# Side-chain preferences of an antibody Fv against a DUF3553 domain-containing protein

A site that mixes aliphatic side chains with carboxylates poses a problem of desolvation: a binder must cover the nonpolar surface while compensating any charged or backbone group that it deprives of water. The DUF3553 domain-containing protein from a Deltaproteobacteria bacterium presents such a site, here approached by an antibody Fv. All structures and binding effects described below are computed with a model, and none is measured.

Target sequence: MLDRSLGGIRCLTVRRIAHHGGYLPGKLGGTIRYTTENLGRTLVRVDFDSGESLMVLPDDVILDADPEHNVGDGA

Starting Fv: VH: QVQLVQSGAEVKKPGSSVKVSCKASGGTFTDYRYHWVRQAPGQGLEWIGRIVPENGKTNYNQKFKGRATITADKSTSTAYMELSSLRSEDTAVYYCARGKYSTPTYLHYWGQGTLVTVSS VL: QIQLTQSPSSLSASVGDRVTITCSASSSVRLMYWYQQKPGKAPKAWIYYTPLLESGVPSRFSGSGSGTDYTLTISSLQPEDFATYYCQQYSSGLRTFGGGTKVEIK

Here is the predicted structure of the unmutated complex.
């Protein structure tokens, strides 16, 4: 079942994220499309600003960044 | 396993100050944000502020600006909250709390609480 | 700063009841967070990012809402669910909690 309650919410990758076609950098922006449950775990569909549309784990992205939060390559 | 271990209960007189400690373990201390939240007897939760240990920067609830000072000691992995000019209304359990790296604004881990009683 | 108003402040319910707790924000917020607290204990992380359940939270719990109006629902109340529930928001470096909703045995 797809849950669209987070649809349109912006997020950032929290670190470099490996995927089949390579890597997403940290601090890469994206827009959440939906969440789903698969075998008891939550997956998040994100349309990333780089053009990829991927399923990620909730812990791979941050939706409510603290201004002082270190994300990926942060200083 | 993340643990936040707080200093023991305190009894204080009005007008004095209290400093509560919060020793953190589990993960790298400087990767996280450490929050202080209090709860007066029979009352709700009230956020005081937080610190970023890596750079020492703080944000405070406006209600506590001027009275609360939050600090961190990287060498001992310990956060502190000091509240000055104590009043009876400051009687509460004081909690330290920490999020996960990916959810720094959500308070996933909590200390055991420190009761501070302000009475004459 | 954004104020959160929870209602009801307390309620009495029986095991098996459907319980709905609301959290209303004074202005629009993007996300809502919920904590469960039992007497004498620190709060526990319960629901985050509005609908997501923390690990170990039973599926009878759900979170929903957007803008200014958010809810926590328990579809069939169990004995271990009697507690106080707090909502929380974050915006512009500041966070606030709702006043809490105490769920008691009828």
């Amino acid at each position: 079942m797809l849950d669209r309650s987070l649809g349109g919410i912006r997020c950032l990758t929290v670190r470099r994220i490996a995927h089949h076609g390579g890597y997403l950098p940290g601090k890469l922006g994206g827009t959440i499309r939906y969440t789903t449950e698969n075998l008891g775990r939550t997956l998040v569909r994100v349309d990333f600003d780089s053009g990829e549309s991927l399923m990620v784990l909730p812990d791979d992205v941050i939706l409510d960044a603290d201004p002082e939060h270190n994300v990926g390559d942060g200083a | 396993q993340v643990q936040l271990v707080q200093s023991g209960a305190e009894v204080k007189k009005p007008g004095s100050s209290v400093k509560v400690s919060c020793k953190a373990s589990g993960g790298t201390f400087t990767d996280y944000r450490y929050h202080w939240v209090r709860q007066a007897p029979g009352q709700g939760l009230e956020w005081i502020g937080r610190i970023v240990p890596e750079n020492g920067k703080t944000n405070y609830n406006q209600k506590f600006k001027g009275r609360a000072t939050i600090t961190a000691d990287k060498s001992t992995s310990t956060a502190y909250m000091e509240l000055s000019s104590l009043r009876s209304e400051d009687t509460a359990v004081y909690y330290c709390a920490r999020g996960k790296y990916s959810t720094p604004t959500y308070l996933h881990y909590w200390g055991q609480g420190t009761l501070v009683t302000v009475s004459s | 700063q954004i104020q959160l108003t929870q209602s009801p402040s307390s309620l009495s319910a029986s095991v098996g009841d459907r319980v709905t707790i609301t959290c209303s924000a004074s202005s629009s917020v993007r996300l809502m967070y919920w904590y469960q607290q039992k007497p004498g204990k620190a709060p526990k992380a319960w629901i985050y990012y509005t609908p997501l359940l923390e690990s170990g939270v039973p599926s009878r719990f759900s979170g929903s809402g957007s803008g200014t109006d958010y809810t926590l629902t328990i579809s069939s109340l169990q004995p271990e669910d009697f507690a106080t529930y707090y909502c929380q928001q974050y915006s512009s470096g500041l966070r606030t909690f709702g006043g809490g909703t105490k769920v008691e045995i009828k």

Numbering is sequential along each chain rather than by an antibody scheme, and binder residues are labelled heavy or light. Each design is built on the current lead, the best sequence up to that point, and compared with it.

In the starting model, light L31 and light Y49 rest on target strand residue L63, while light Y33 and heavy T105 hydrogen-bond to target D64. CDR-H3 also reaches target V14, D59 and I62, and heavy R50 forms a salt bridge with target D66.

## Light-chain loops around target L63 and D64

In the computational screen, light Y49M is predicted to weaken binding greatly. The CDR-L2 tyrosine lies against target L63 and hydrogen-bonds to its backbone, whereas the methionine variant yields no reliable bound structure. Methionine has neither the ring nor the hydroxyl, and either loss could be responsible. The starting Fv remains the current lead.

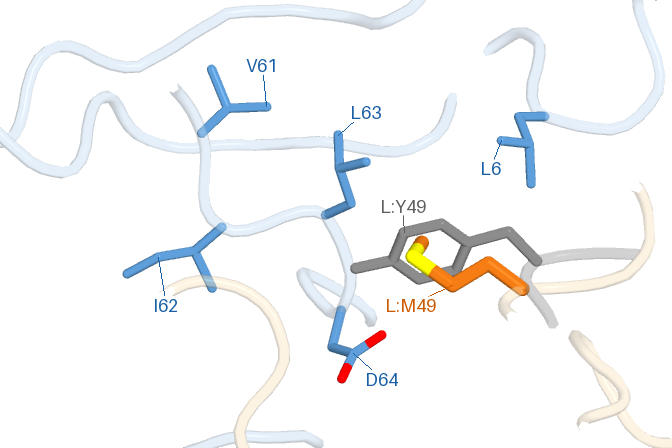
Light Y49M near target L6, I62, L63 and D64, with the old side chain in gray, the new one in orange and target residues in blue. These views use one predicted model apiece and draw its polar contacts as dashes; the text counts only contacts that most of the models share.

Light Y90R, compared with the current lead, is predicted to enhance affinity. The CDR-L3 tyrosine contacts target D66 and P67. In a shifted pose, arginine instead forms a salt bridge with target D64, hydrogen-bonds to its backbone and touches target A75. Light R30 also pairs with target D64, while heavy R50 leaves target E68. A cationic hydrogen-bond donor plausibly suits this acidic loop better than an aromatic ring does. This design becomes the current lead.

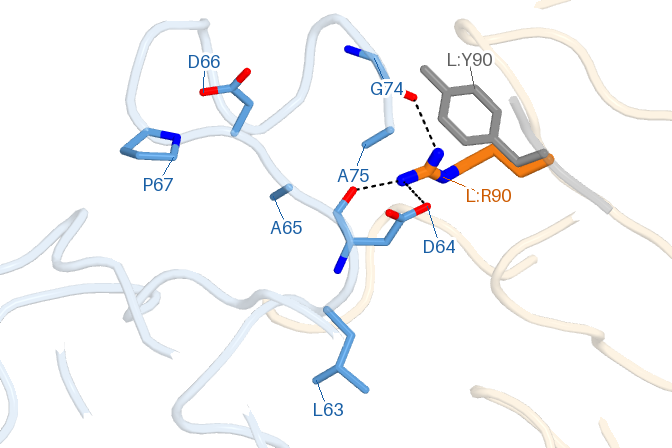
Light Y90R with target D64, D66, P67 and A75.

For the modelled complex, light Y49V is a strongly affinity-reducing mutation and is discarded. The Fv can no longer be placed with confidence. A short, branched side chain probably cannot reproduce the tyrosine's packing against target L63, and, like methionine, it cannot supply the hydrogen bond to that residue's backbone.

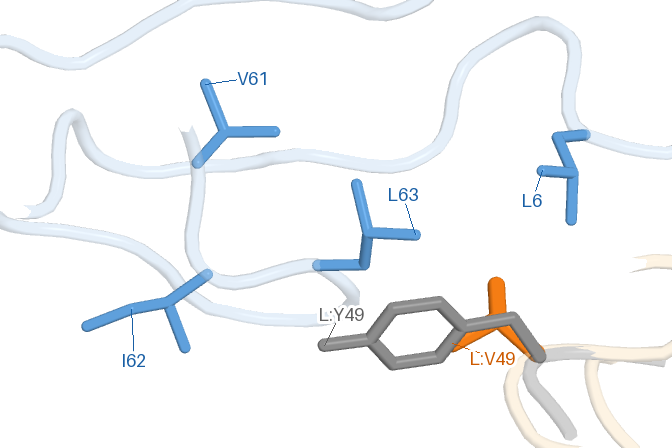
Light Y49V beside target L6, V61, I62 and L63.

With light L31K, the Fv is expected to grip the target far less well, and the current lead stands. The CDR-L1 leucine makes a nonpolar contact with target L63. No dependable pose emerges for lysine, so the cost of placing a charge against this hydrophobic surface is only an inferred explanation.

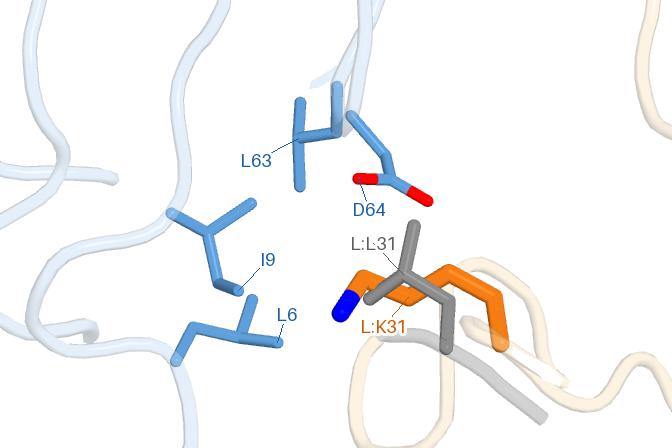
Light L31K near target L6, I9, L63 and D64.

## CDR-H3 near target V14 and D59, with light-chain positions

The next design combines heavy S102R, light Y48V and light R90T; binding drops sharply, per the model. Heavy S102 contacts target V14 and hydrogen-bonds to target D59, whereas arginine only grazes target V71. Framework position light 48 loses a marginal contact with target P58, and light T90 gives up the bonds to target D64 for a glancing contact with target D73.

The pose moves, adding a salt bridge from heavy K100 to target D59 but breaking the light L31 contact and light Y49 hydrogen bond with target L63. These light-chain losses may outweigh the gains, although no single mutation can be blamed. None is kept.

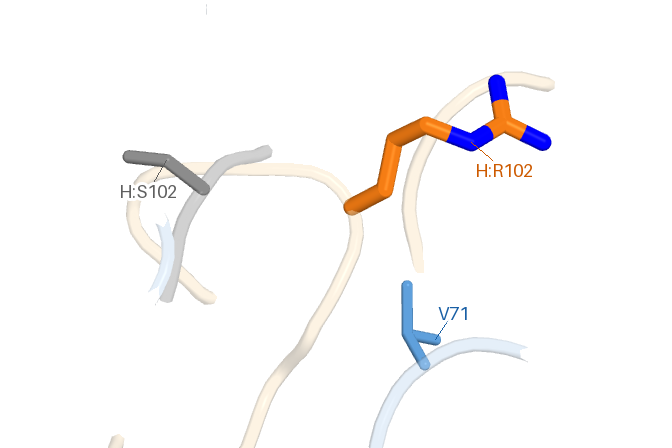
Heavy S102R near target V71, with the old binder superimposed on the new pose.

In the screen, heavy Y101D, S102W and P104I together are predicted to weaken binding. Aspartate loses the tyrosine's contacts with target V14 and R15. Tryptophan reaches target V14, K27 and H69 but lacks the serine's hydrogen bond to target D59. Isoleucine only brushes target I62 and D64, where proline sits against target I62 and A75. New polar contacts in the shifted pose, including light Y33 to target D64, apparently do not make up for the reshaped loop. The current lead is unchanged.

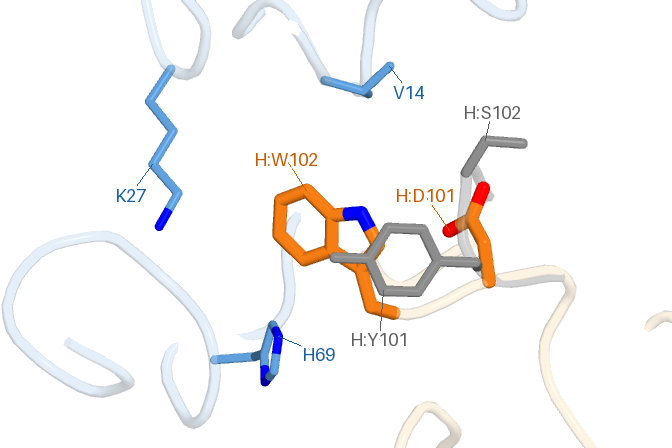
Heavy S102W and Y101D with target V14, K27 and H69, the old binder overlaid on the new pose.

## CDR-L2 and accompanying positions

Light Y49L, R90H and G93E, compared with the current lead, are predicted to reduce affinity greatly and are not retained. They replace the tyrosine bonded to target L63, the arginine paired with target D64 and a CDR-L3 glycine that skims target G74. No trustworthy pose results. Lost hydrogen bonds and a more negative charge near an acidic loop are both plausible causes.

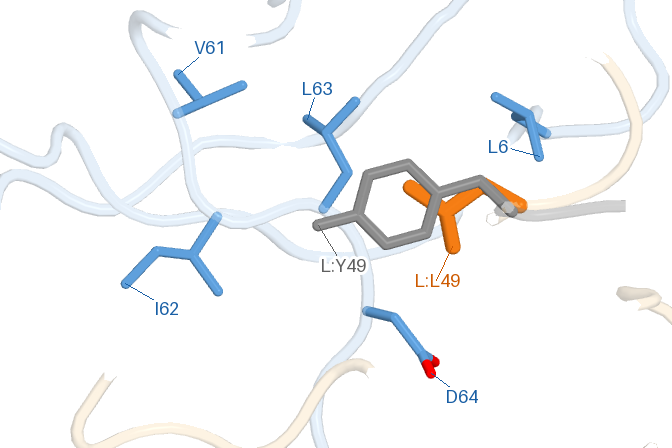
Light Y49L beside target L6, I62, L63 and D64.

For the modelled complex, the combination of heavy R50H, light Y48I and light Y49M is strongly affinity-reducing. In the current lead, heavy R50 of CDR-H2 hydrogen-bonds to the backbone of target D73 and A75, and the two tyrosines lie by target P58 and L63. The variant has no reliable placement and is dropped. Because light Y49M is damaging alone in the starting Fv, this design says little about the other two mutations.

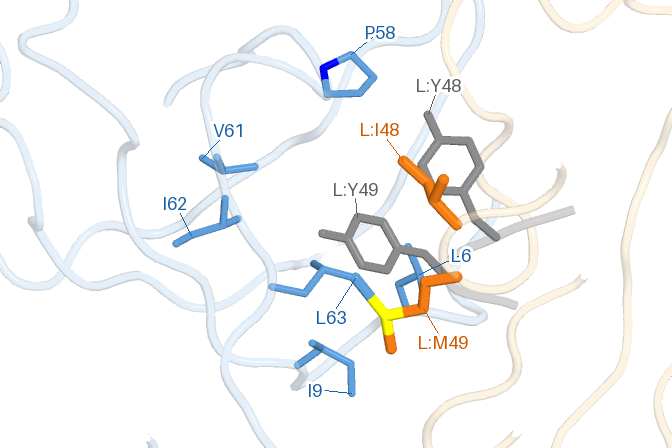
Light Y49M and Y48I near target L6, P58, V61 and L63.

With light Y48W, Y49W and T50Y, the predicted grip on the target is far weaker, so the current lead stays. Of the original residues, light Y49 engages target L63, light Y48 hardly reaches target P58, and light T50 has no consistent partner. Three adjacent enlarged side chains may crowd the target strand, but the modelled pose is too uncertain to confirm this.

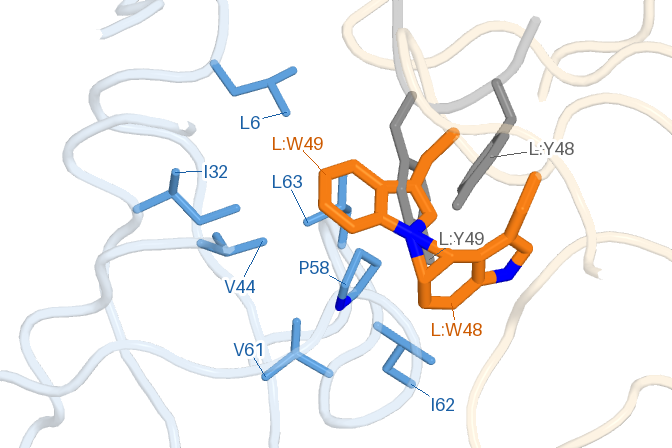
Light Y49W and Y48W with target L6, I32, V44, P58 and L63.

Another design carries heavy N55D, light R30K and light P51K; binding rises, per the model. Light K51 keeps the proline's contact with target L6 and adds a salt bridge to target D3, plus packing and a hydrogen bond with target T35. Light K30, in CDR-L1, still touches target D64 but lacks the arginine's salt bridge, and light L31 gains target I9. Heavy position 55, in CDR-H2, has no stable contact in either form.

The long aliphatic stem and charged tip of light K51 offer the most visible explanation, but its contribution is not isolated. All three mutations enter the current lead.

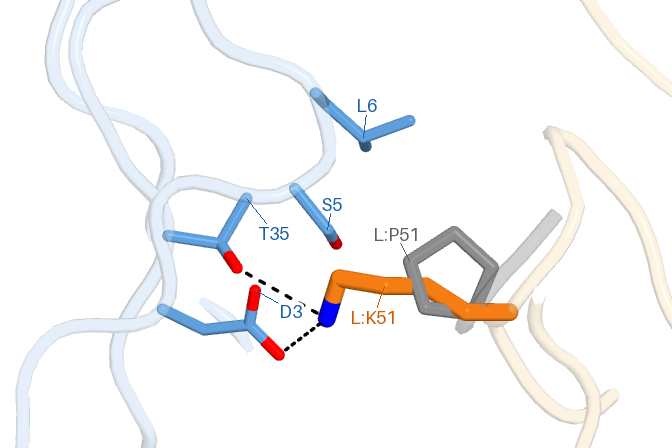
Light P51K with target D3, S5, L6 and T35.

## CDR-H3 and CDR-L3 along target D59 to D66

In the screen, heavy T103R is predicted to leave binding essentially unchanged and is not carried forward. Threonine has no persistent target contact, whereas arginine forms a salt bridge with helical target D59, and light R90 gains another with target D66. Desolvation and lost side-chain freedom may offset these ion pairs.

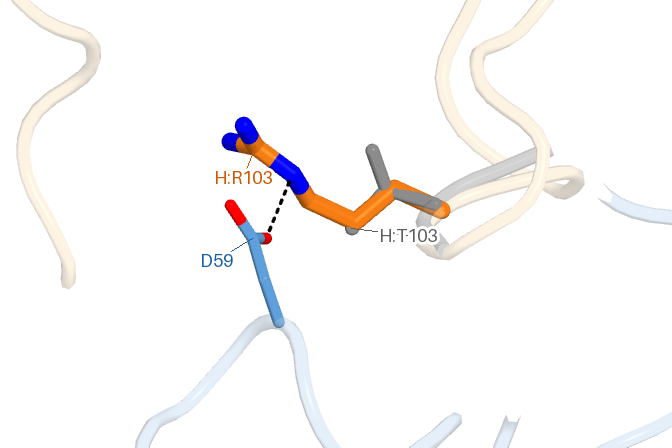
Heavy T103R beside target D59.

Heavy P104G, compared with the current lead, is predicted to reduce affinity and is set aside. Proline rests on target I62, while glycine makes no lasting contact. As the pose shifts, heavy S102 loses its packing with target V14 and D59, although heavy K100 and light Y48 now engage target D59. Proline probably contributes both nonpolar surface and loop rigidity.

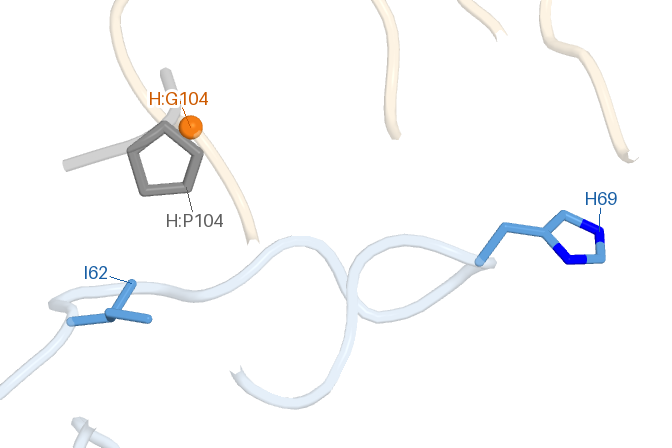
Heavy P104G near target I62 and H69.

For the modelled complex, the reversion light R90Y is an affinity-reducing mutation. Tyrosine hydrogen-bonds to target D66 and lies against target D66 and E68, but the arginine's bonds to target D64 disappear, and the altered pose separates heavy S102 from target V14. Arginine is thus favored over tyrosine in two sequence backgrounds and stays in the current lead.

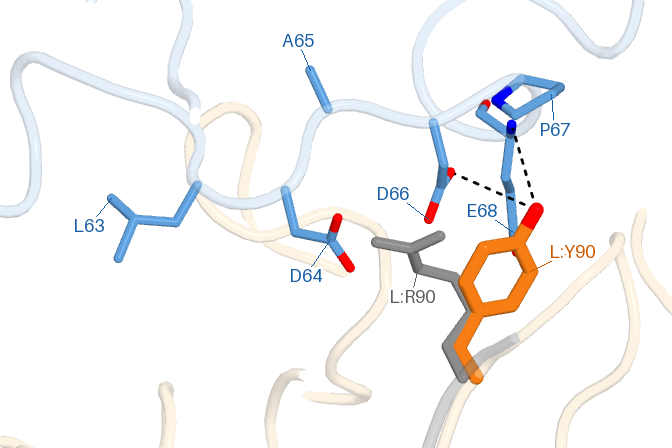
Light R90Y with target D64, D66, P67 and E68.

With heavy Y106F, the Fv is expected to grip the target better, and this design becomes the current lead. Neither residue contacts the target consistently, so direct contacts do not explain the result. Elsewhere, heavy R50 gains a salt bridge with target D73 and light L52 meets target T42, which suggests an indirect effect of removing the hydroxyl.

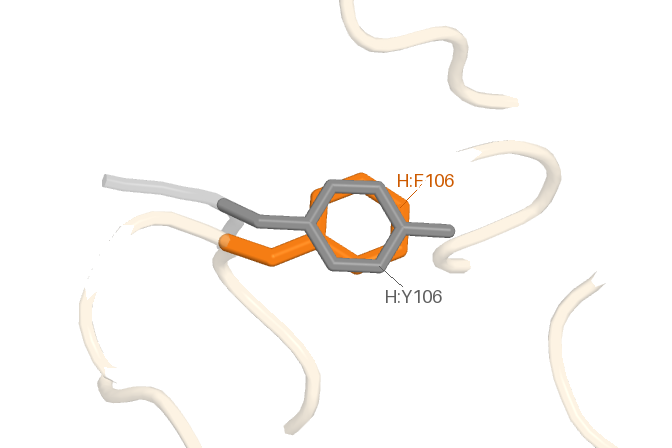
Heavy Y106F, with no target residue close enough to be drawn.

The adjacent position is mutated in heavy T105N; binding drops sharply, per the model. Threonine only skims target I62, L63 and A75, whereas asparagine packs against target D64 and hydrogen-bonds to it, and light Y33 bonds to it too. However, the pose shifts, parting heavy S102 from target V14, light K30 from target D64 and light L52 from target T42. The new bonds seem to come at the expense of the wider fit, and threonine is retained.

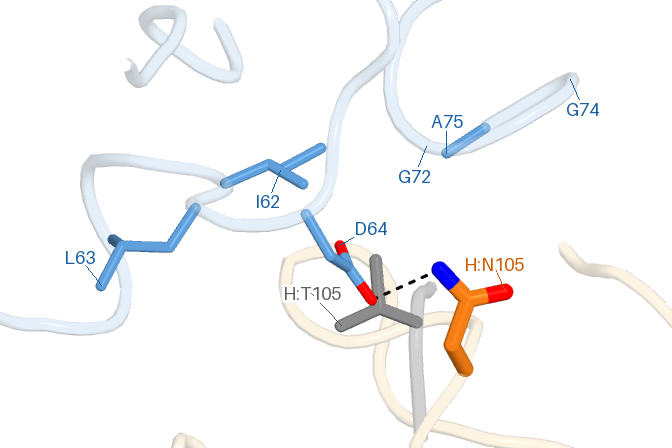
Heavy T105N with target I62, L63, D64 and A75.

## The interface as a whole

The best design carries heavy N55D and Y106F with light R30K, P51K and Y90R. It is predicted to bind far better than the starting Fv, and its interface is modelled with confidence.

Final Fv: VH: QVQLVQSGAEVKKPGSSVKVSCKASGGTFTDYRYHWVRQAPGQGLEWIGRIVPEDGKTNYNQKFKGRATITADKSTSTAYMELSSLRSEDTAVYYCARGKYSTPTFLHYWGQGTLVTVSS VL: QIQLTQSPSSLSASVGDRVTITCSASSSVKLMYWYQQKPGKAPKAWIYYTKLLESGVPSRFSGSGSGTDYTLTISSLQPEDFATYYCQQRSSGLRTFGGGTKVEIK

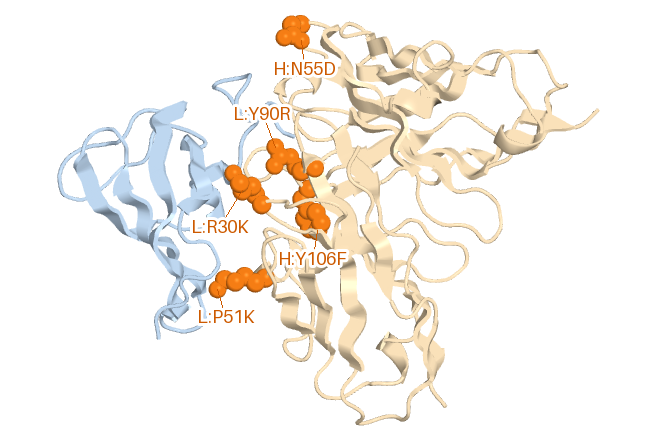
The final complex, with the target in pale blue, the binder in pale orange and side chains that differ from the start as orange spheres.

The predictions favor a nonpolar center on the target strand: tyrosine at light 49 to cover target L63 and bond to its backbone, leucine at light 31 against target I9 and L63, and proline at heavy 104 against target I62. Around it they favor cationic side chains with specific partners, namely arginine at light 90 for target D64 and, less certainly, lysine at light 51 for target D3 and T35. CDR-H3 fares best with threonine at heavy 105 and phenylalanine at heavy 106. Heavy Y101 and S102 cover target V14 and D59, although they are varied only in combinations.

The predictions disfavor each tested replacement of light Y49, lysine at light 31, glycine at heavy 104 and asparagine at heavy 105. They also caution against judging a mutation by a new salt bridge or hydrogen bond alone, particularly when existing packing is displaced.